Substitutions in a minibinder against a bacterial leucine-rich repeat protein

The starting design is a 94-residue minibinder that sits against a bacterial leucine-rich repeat domain-containing protein, using its first strand and first helix. All structures are models, and the effect of each change on binding is computed, not measured.

Target sequence: MERNEAYREAEQKIEAARRSGAKELDLSVRRGGYKTPKLTALPESLGQFTQLQSLNLTNNQLTTLPEWLGQLTQLQSLNLSTN

Starting design: SKIVLDPSLSFKGAPSPKAQEALRLFIRFFNDVQAARDSGRSALLRVARSFVRDLRRLFGSLDSVREGEDSLRVSTTDDDGNPPSASFRVRREQ

Computed backbone of the complex, before any changes:
Amino acid sequence: MERNEAYREAEQKIEAARRSGAKELDLSVRRGGYKTPKLTALPESLGQFTQLQSLNLTNNQLTTLPEWLGQLTQLQSLNLSTN
Amino acid sequence: SKIVLDPSLSFKGAPSPKAQEALRLFIRFFNDVQAARDSGRSALLRVARSFVRDLRRLFGSLDSVREGEDSLRVSTTDDDGNPPSASFRVRREQ
């Protein structure tokens, strides 16, 4: 339940972006399609993405952010609109 | 219609201690908003005003604070001349 399809896809995006050295990660749900699953929890692997500078979490269903998110010291942009 | 806050945080330039603290304040702000979302407009605005107070304490002053009937917008510039901003909007869901 807490690890739905959106969670698994986010894990894959996180790992691919981290290995490629990306500094931006877009986990937003674009259009509000009724079949597009939304995140209800952040994958813990995101905490390993210490180079991350920009994180877009728009249009998901996050109700609580973990404290470790504040430890991403390179993070300069965080968008949580429509959650 | 439903009133929601649409929070975002952004700033430019190299990371700074003030920007890192602003990030932690922003995360707490988001969690407080979500905890208060069913408690009505007064509770949400009180959470937003607390966040503004924390930012003012951190940055010494804020470039602008606009409070409307259903909105609160904040911007600031840190002491290093980087133009960080923290913003959120109250909007109605259709």

The binder's strand pairs with a target strand and its flanking loops, with binder residues 7, 9 and 11 making backbone hydrogen bonds along target Gln76 to Ser81. On the helix, Leu23, Phe26, Ile27 and Phe30 cover a leucine-rich target surface, while Asn31 and Gln34 hydrogen-bond to target loop backbone. Substitutions are all in the binder, and each trial is compared with the best design so far.

The first trial combines p.Pro7Ile and p.Gln34Tyr, for a predicted loss. Ile7 still pairs with target Leu80 but no longer with Ser81. Tyr34 rests against target Thr63 without the glutamine's hydrogen bonds to the backbone of Leu62 and Asn83. Either change could be responsible.

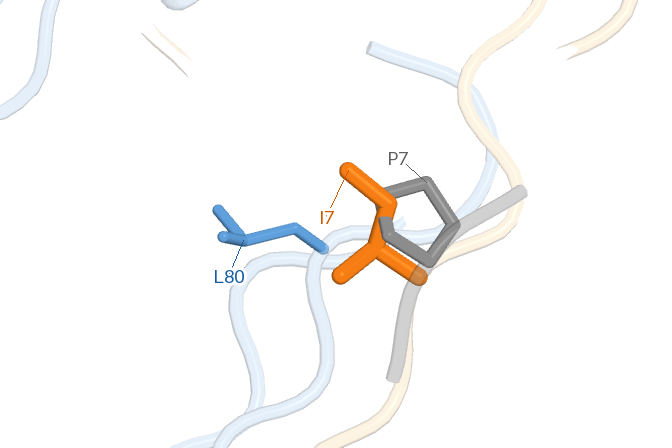
Substitution p.Pro7Ile beside target Leu80, with the old side chain gray, the new one orange and the target blue. Dashes in these pictures mark polar contacts in a single prediction; only those that persist from model to model count as bonds in the text.

With p.Leu9Tyr and p.Phe30Ile, the design is expected to be a weaker binder. Tyr9 keeps the backbone pairing with target Leu78. Phe30 spans target Leu62, Leu65, Leu80 and Asn83, whereas the smaller isoleucine reaches only Leu65, so a poorly filled hydrophobic patch is a plausible cause.

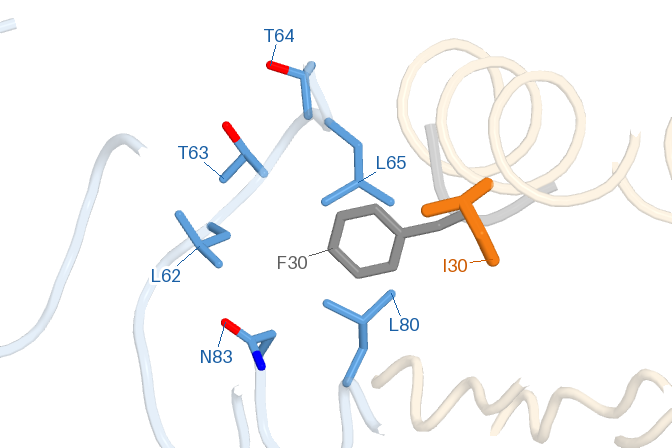
Substitution p.Phe30Ile among target Leu62, Thr63, Thr64, Leu65, Leu80 and Asn83.

Next, p.Gln34Val alone gives a predicted loss. Valine retains the contact with target Thr63 but has no polar group for the backbone of Leu62 and Asn83. This suggests that the glutamine's amide matters beyond simple packing.

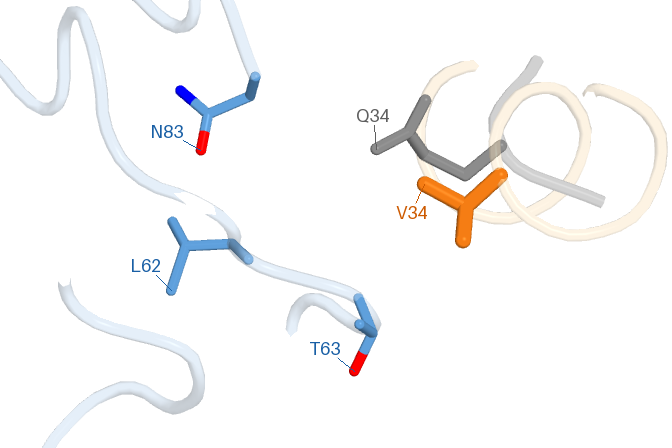
Substitution p.Gln34Val near target Leu62, Thr63 and Asn83.

Pairing p.Leu23Ile with p.Gln34Ala also brings a predicted loss. Residue 23 stays on target Leu75 but trades Gly70 for Gln76 and Ser77. Ala34 forms neither of the glutamine's hydrogen bonds and only grazes target Thr63 and Thr64.

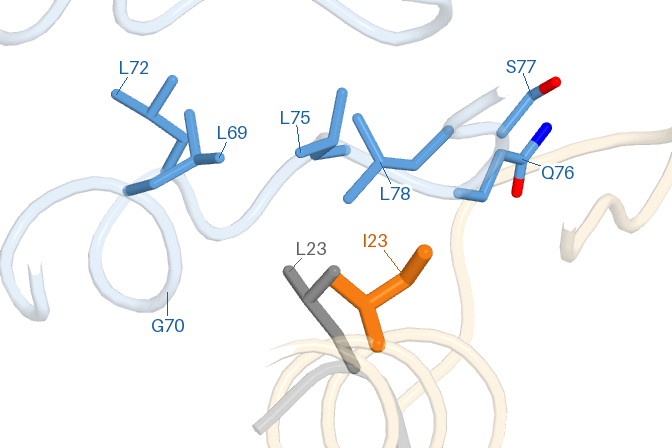
Substitution p.Leu23Ile with target Leu69, Gly70, Leu72 and Leu75 to Leu78.

Together, p.Pro7Asn and p.Leu23Phe leave predicted binding about the same. Asn7 preserves the strand pairing and gains a backbone hydrogen bond to target Ser81, though it gives up proline's packing against Leu80. Phe23 leaves target Gly70 and spreads along Leu75 to Leu78. The starting design remains the best design so far.

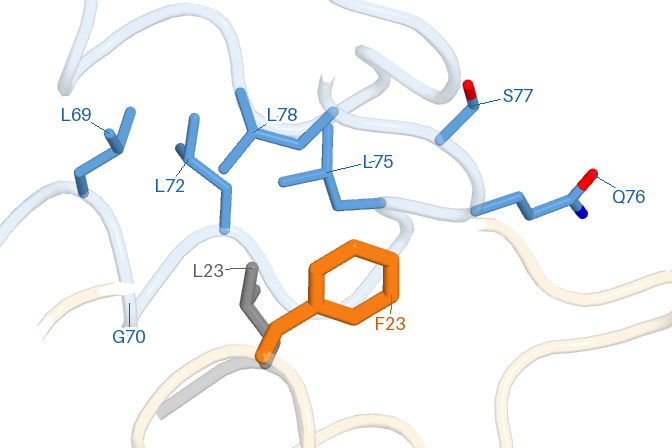
Substitution p.Leu23Phe with target Leu69, Gly70, Leu72 and Leu75 to Leu78.

The combination of p.Asn31Asp and p.Gln34Glu produces a large predicted loss. Asp31 keeps a hydrogen bond to target Leu65 but stops packing against it, and Glu34 loses the bonds to target Leu62 and Asn83. Unlike amides, charged carboxylates cannot donate hydrogen bonds, and placing two against this uncharged loop may be costly.

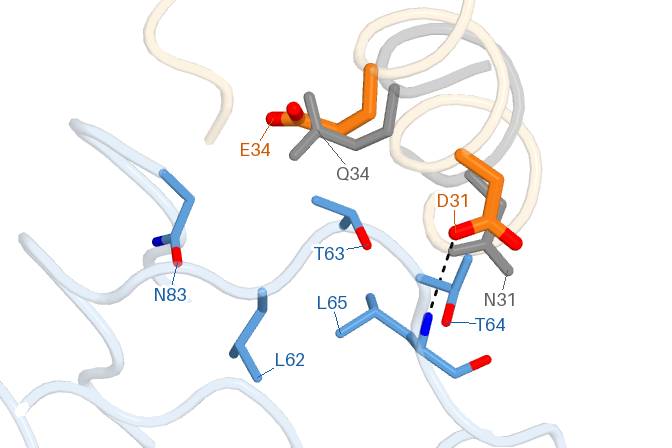
Substitutions p.Asn31Asp and p.Gln34Glu beside target Leu62 to Leu65 and Asn83.

A design carrying p.Phe11Met and p.Gln34Val is expected to be a weaker binder. Met11 keeps the backbone pairing with target Gln76 but loses the side-chain contact, and Val34 again lacks the glutamine's hydrogen bonds. Since valine gives a predicted loss by itself, the methionine's effect is unclear.

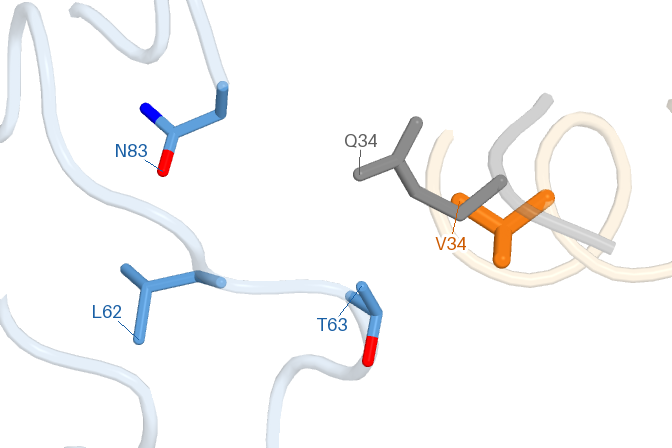
Substitution p.Gln34Val near target Leu62, Thr63 and Asn83.

On its own, p.Pro7Met yields a predicted gain and becomes the best design so far. Met7 keeps the pairing with target Leu80 and Ser81 and adds a backbone hydrogen bond to Ser81. Binder Leu5 now pairs with target Thr82, while binder Asp6 loses its bond there. Replacing proline frees a backbone NH and may let the strand settle, although the earlier pairs containing Ile7 and Asn7 show that removing it guarantees nothing.

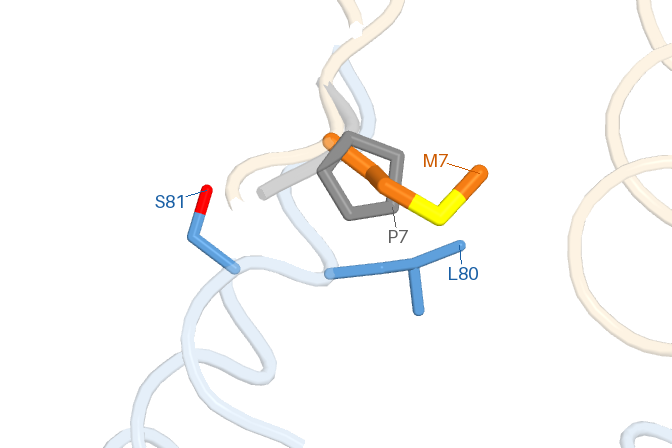
Substitution p.Pro7Met beside target Leu80 and Ser81.

Adding p.Val4Ile and p.Phe26Ser to this design results in a predicted loss. Ile4 lies against target Thr82, which valine only brushes. Ser26, however, makes no lasting target contact, whereas the phenylalanine covers target Leu78. Losing that hydrophobic cover probably outweighs the new contact.

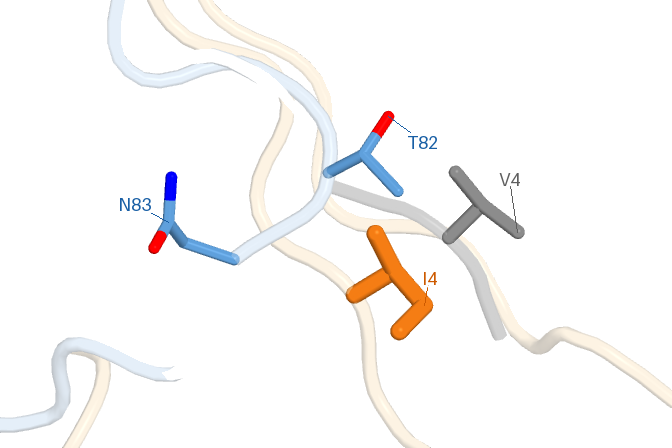
Substitution p.Val4Ile near target Thr82 and Asn83.

With p.Phe11Leu and p.Ala19Lys, the design is expected to be a stronger binder, and both are carried forward. Leu11 holds target Gln76 much as phenylalanine does, and residue 19 has no steady target contact before or after. Elsewhere, binder Gln20 and Arg37 gain hydrogen bonds to the backbone of target Gly70 and Asn83, respectively. Any benefit appears indirect and cannot be assigned to either substitution.

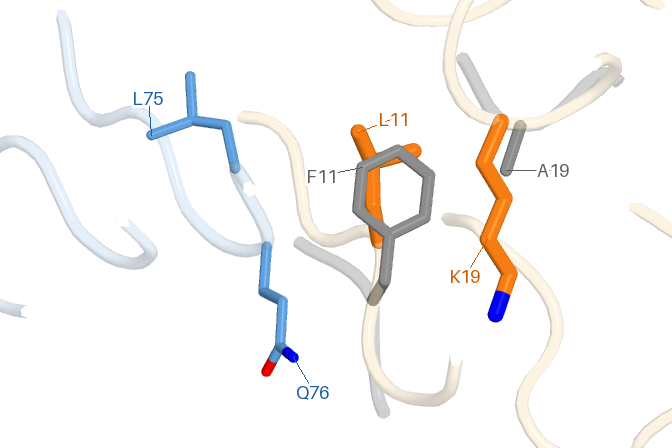
Substitutions p.Phe11Leu and p.Ala19Lys, shown with target Leu75 and Gln76.

A predicted gain follows from p.Ser10Arg and p.Pro84Val, making this the best design so far. Residue 10 only skims target Gln76 in both forms, and binder residue 84, on the fourth strand, has no steady target contact. Binder Leu5 extends its pairing to target Asn83, while Met7 loses its extra bond to target Ser81. The substituted residues' own contacts do not explain the result.

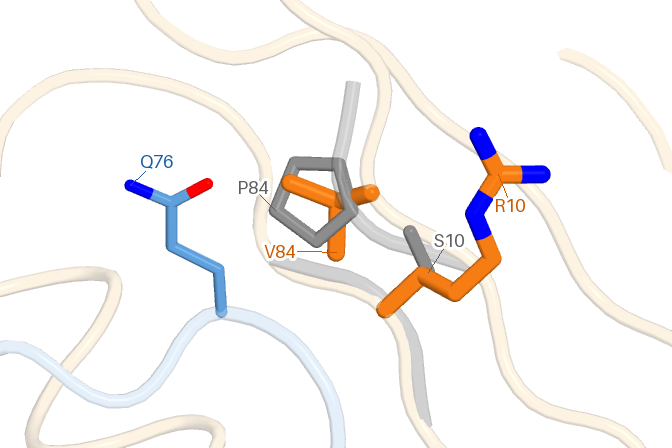
Substitutions p.Ser10Arg and p.Pro84Val, shown with target Gln76.

Introducing p.Arg10His and p.Leu11Gln makes little difference to predicted binding, so neither is kept. His10 gains a hydrogen bond to target Ser77, and Gln11 preserves both pairing and packing with target Gln76. Position 11 seems able to accept a polar side chain.

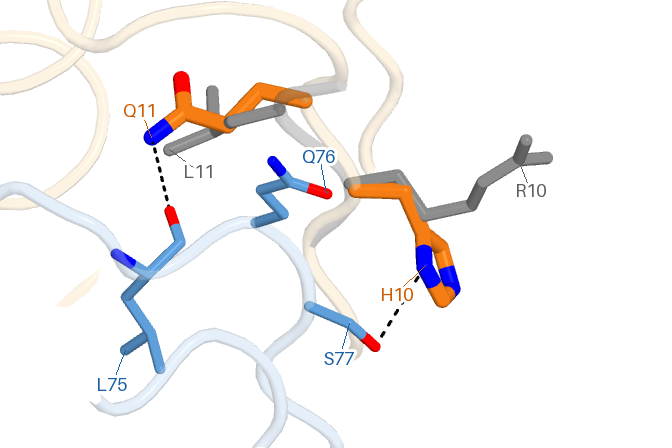
Substitutions p.Arg10His and p.Leu11Gln beside target Leu75, Gln76 and Ser77.

Predicted binding also holds level with p.Met7Ser and p.Gly13Thr, which are not retained. Ser7 pairs with target Leu80 and Ser81 just as methionine does, suggesting that a long side chain is not essential here. Thr13 gives up glycine's marginal contact with target Gln76, while binder Lys19 picks up target Thr73.

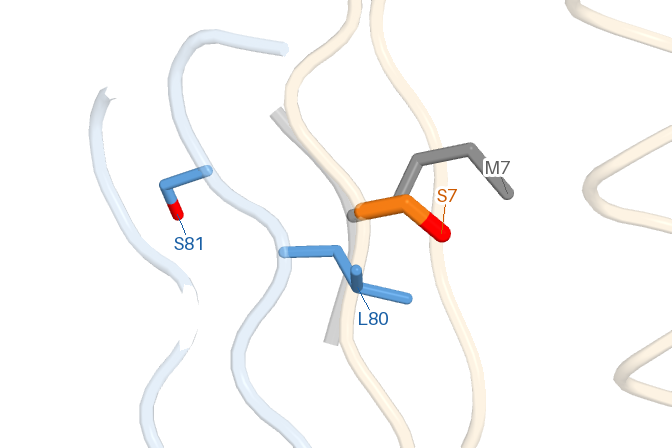
Substitution p.Met7Ser beside target Leu80 and Ser81.

The pair p.Arg10Ile and p.Phe30His is predicted to be roughly neutral and is set aside. Ile10 settles against target Ser77. His30 covers less than phenylalanine, but keeps target Leu65 and Leu80 and hydrogen-bonds to the backbone of Leu62, a bond that binder Gln34 loses. A flat ring with a polar group may compensate in a way that isoleucine at position 30 cannot.

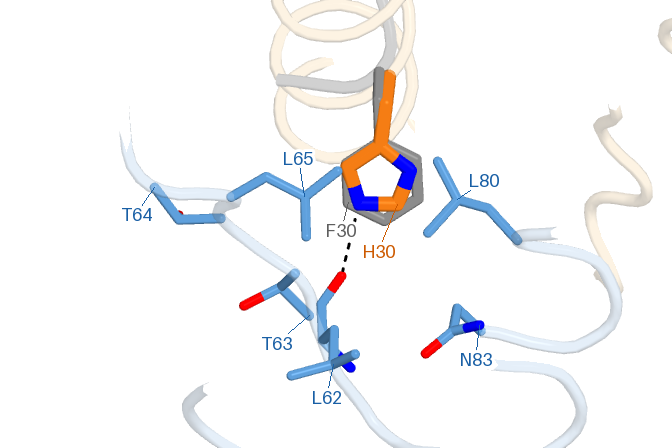
Substitution p.Phe30His among target Leu62 to Leu65, Leu80 and Asn83.

The single substitution p.Leu11Pro is expected to make a weaker binder. Proline touches target Gln76 and Ser77, but the backbone pairing with Gln76 disappears. Phenylalanine, methionine, leucine and glutamine all maintain that pairing, so proline's missing NH and constrained backbone are the likely cause.

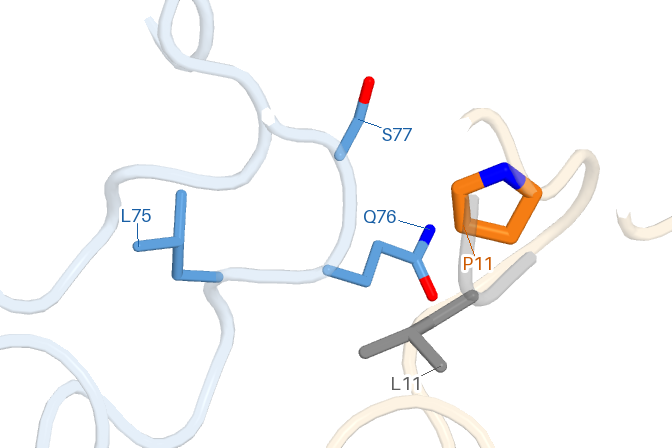
Substitution p.Leu11Pro beside target Leu75, Gln76 and Ser77.

Combining p.Asp6Ala and p.Arg10Leu brings no clear predicted change, and the best design so far stands. Ala6 loses the aspartate's hydrogen bond to target Thr82 and most of its contact with Ser81. Leu10, like arginine, hardly reaches target Gln76. The aspartate's contacts appear dispensable in this setting.

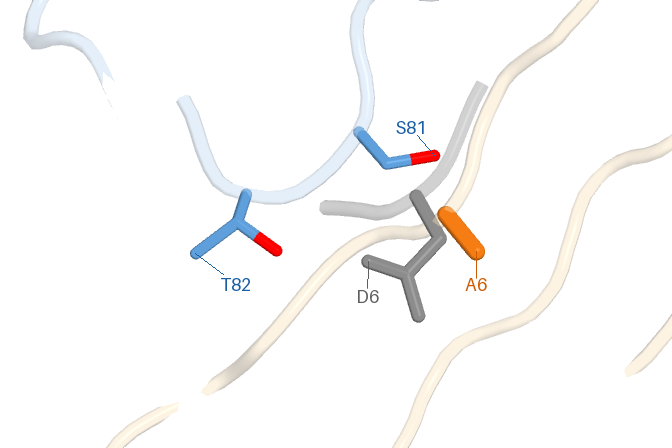
Substitution p.Asp6Ala near target Ser81 and Thr82.

For p.Met7His with p.Arg37Asn, the outcome is a predicted loss. His7 retains the pairing with target Leu80 and Ser81. The shorter Asn37 loses arginine's hydrogen bond to the backbone of target Asn83, and binder Phe30 also loses contact with that residue. This points toward position 37, though the histidine may contribute.

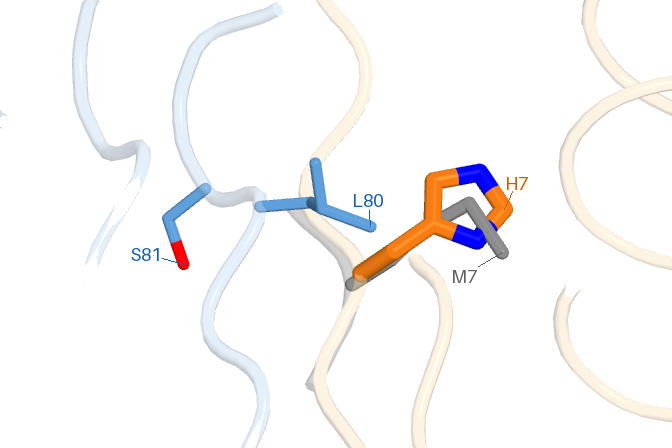
Substitution p.Met7His beside target Leu80 and Ser81.

The best design overall carries p.Pro7Met, p.Ser10Arg, p.Phe11Leu, p.Ala19Lys and p.Pro84Val. It is expected to be a much stronger binder than the starting design, and its interface is modelled with confidence.

Final design: SKIVLDMSLRLKGAPSPKKQEALRLFIRFFNDVQAARDSGRSALLRVARSFVRDLRRLFGSLDSVREGEDSLRVSTTDDDGNPVSASFRVRREQ

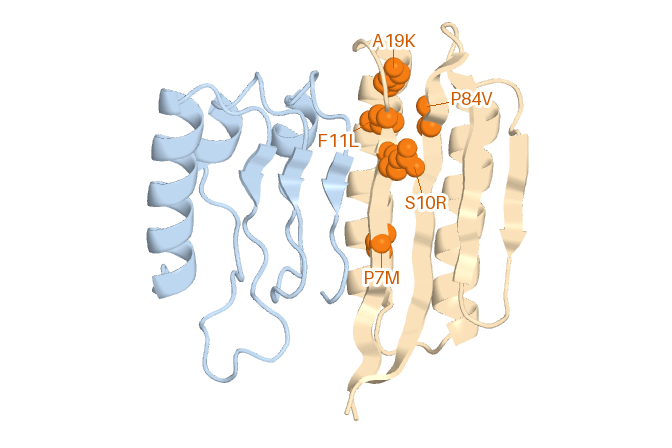
The final complex, with the target pale blue, the binder pale orange and side chains that differ from the start as orange spheres.

Against this target, the predictions favor a binder strand that pairs through residues 5, 7, 9 and 11 with the target backbone from Gln76 to Asn83. Methionine is preferred to proline at 7, where serine also appears acceptable. Leucine or glutamine serves at 11, and position 10 tolerates charged, polar and hydrophobic side chains. Proline is best avoided at both 7 and 11.

On the binder's helix, the predictions favor hydrophobic side chains at 23, 26 and 27 and a ring at 30 to cover the target's leucines. They also favor Asn31, Gln34 and, in the following loop, Arg37 to hydrogen-bond to exposed target backbone, with the most direct evidence for Gln34. Shrinking residue 26, 30 or 37 is disfavored, though each was tested only alongside another change. The clearest things to avoid are a nonpolar replacement for Gln34 and acidic side chains at 31 and 34 together.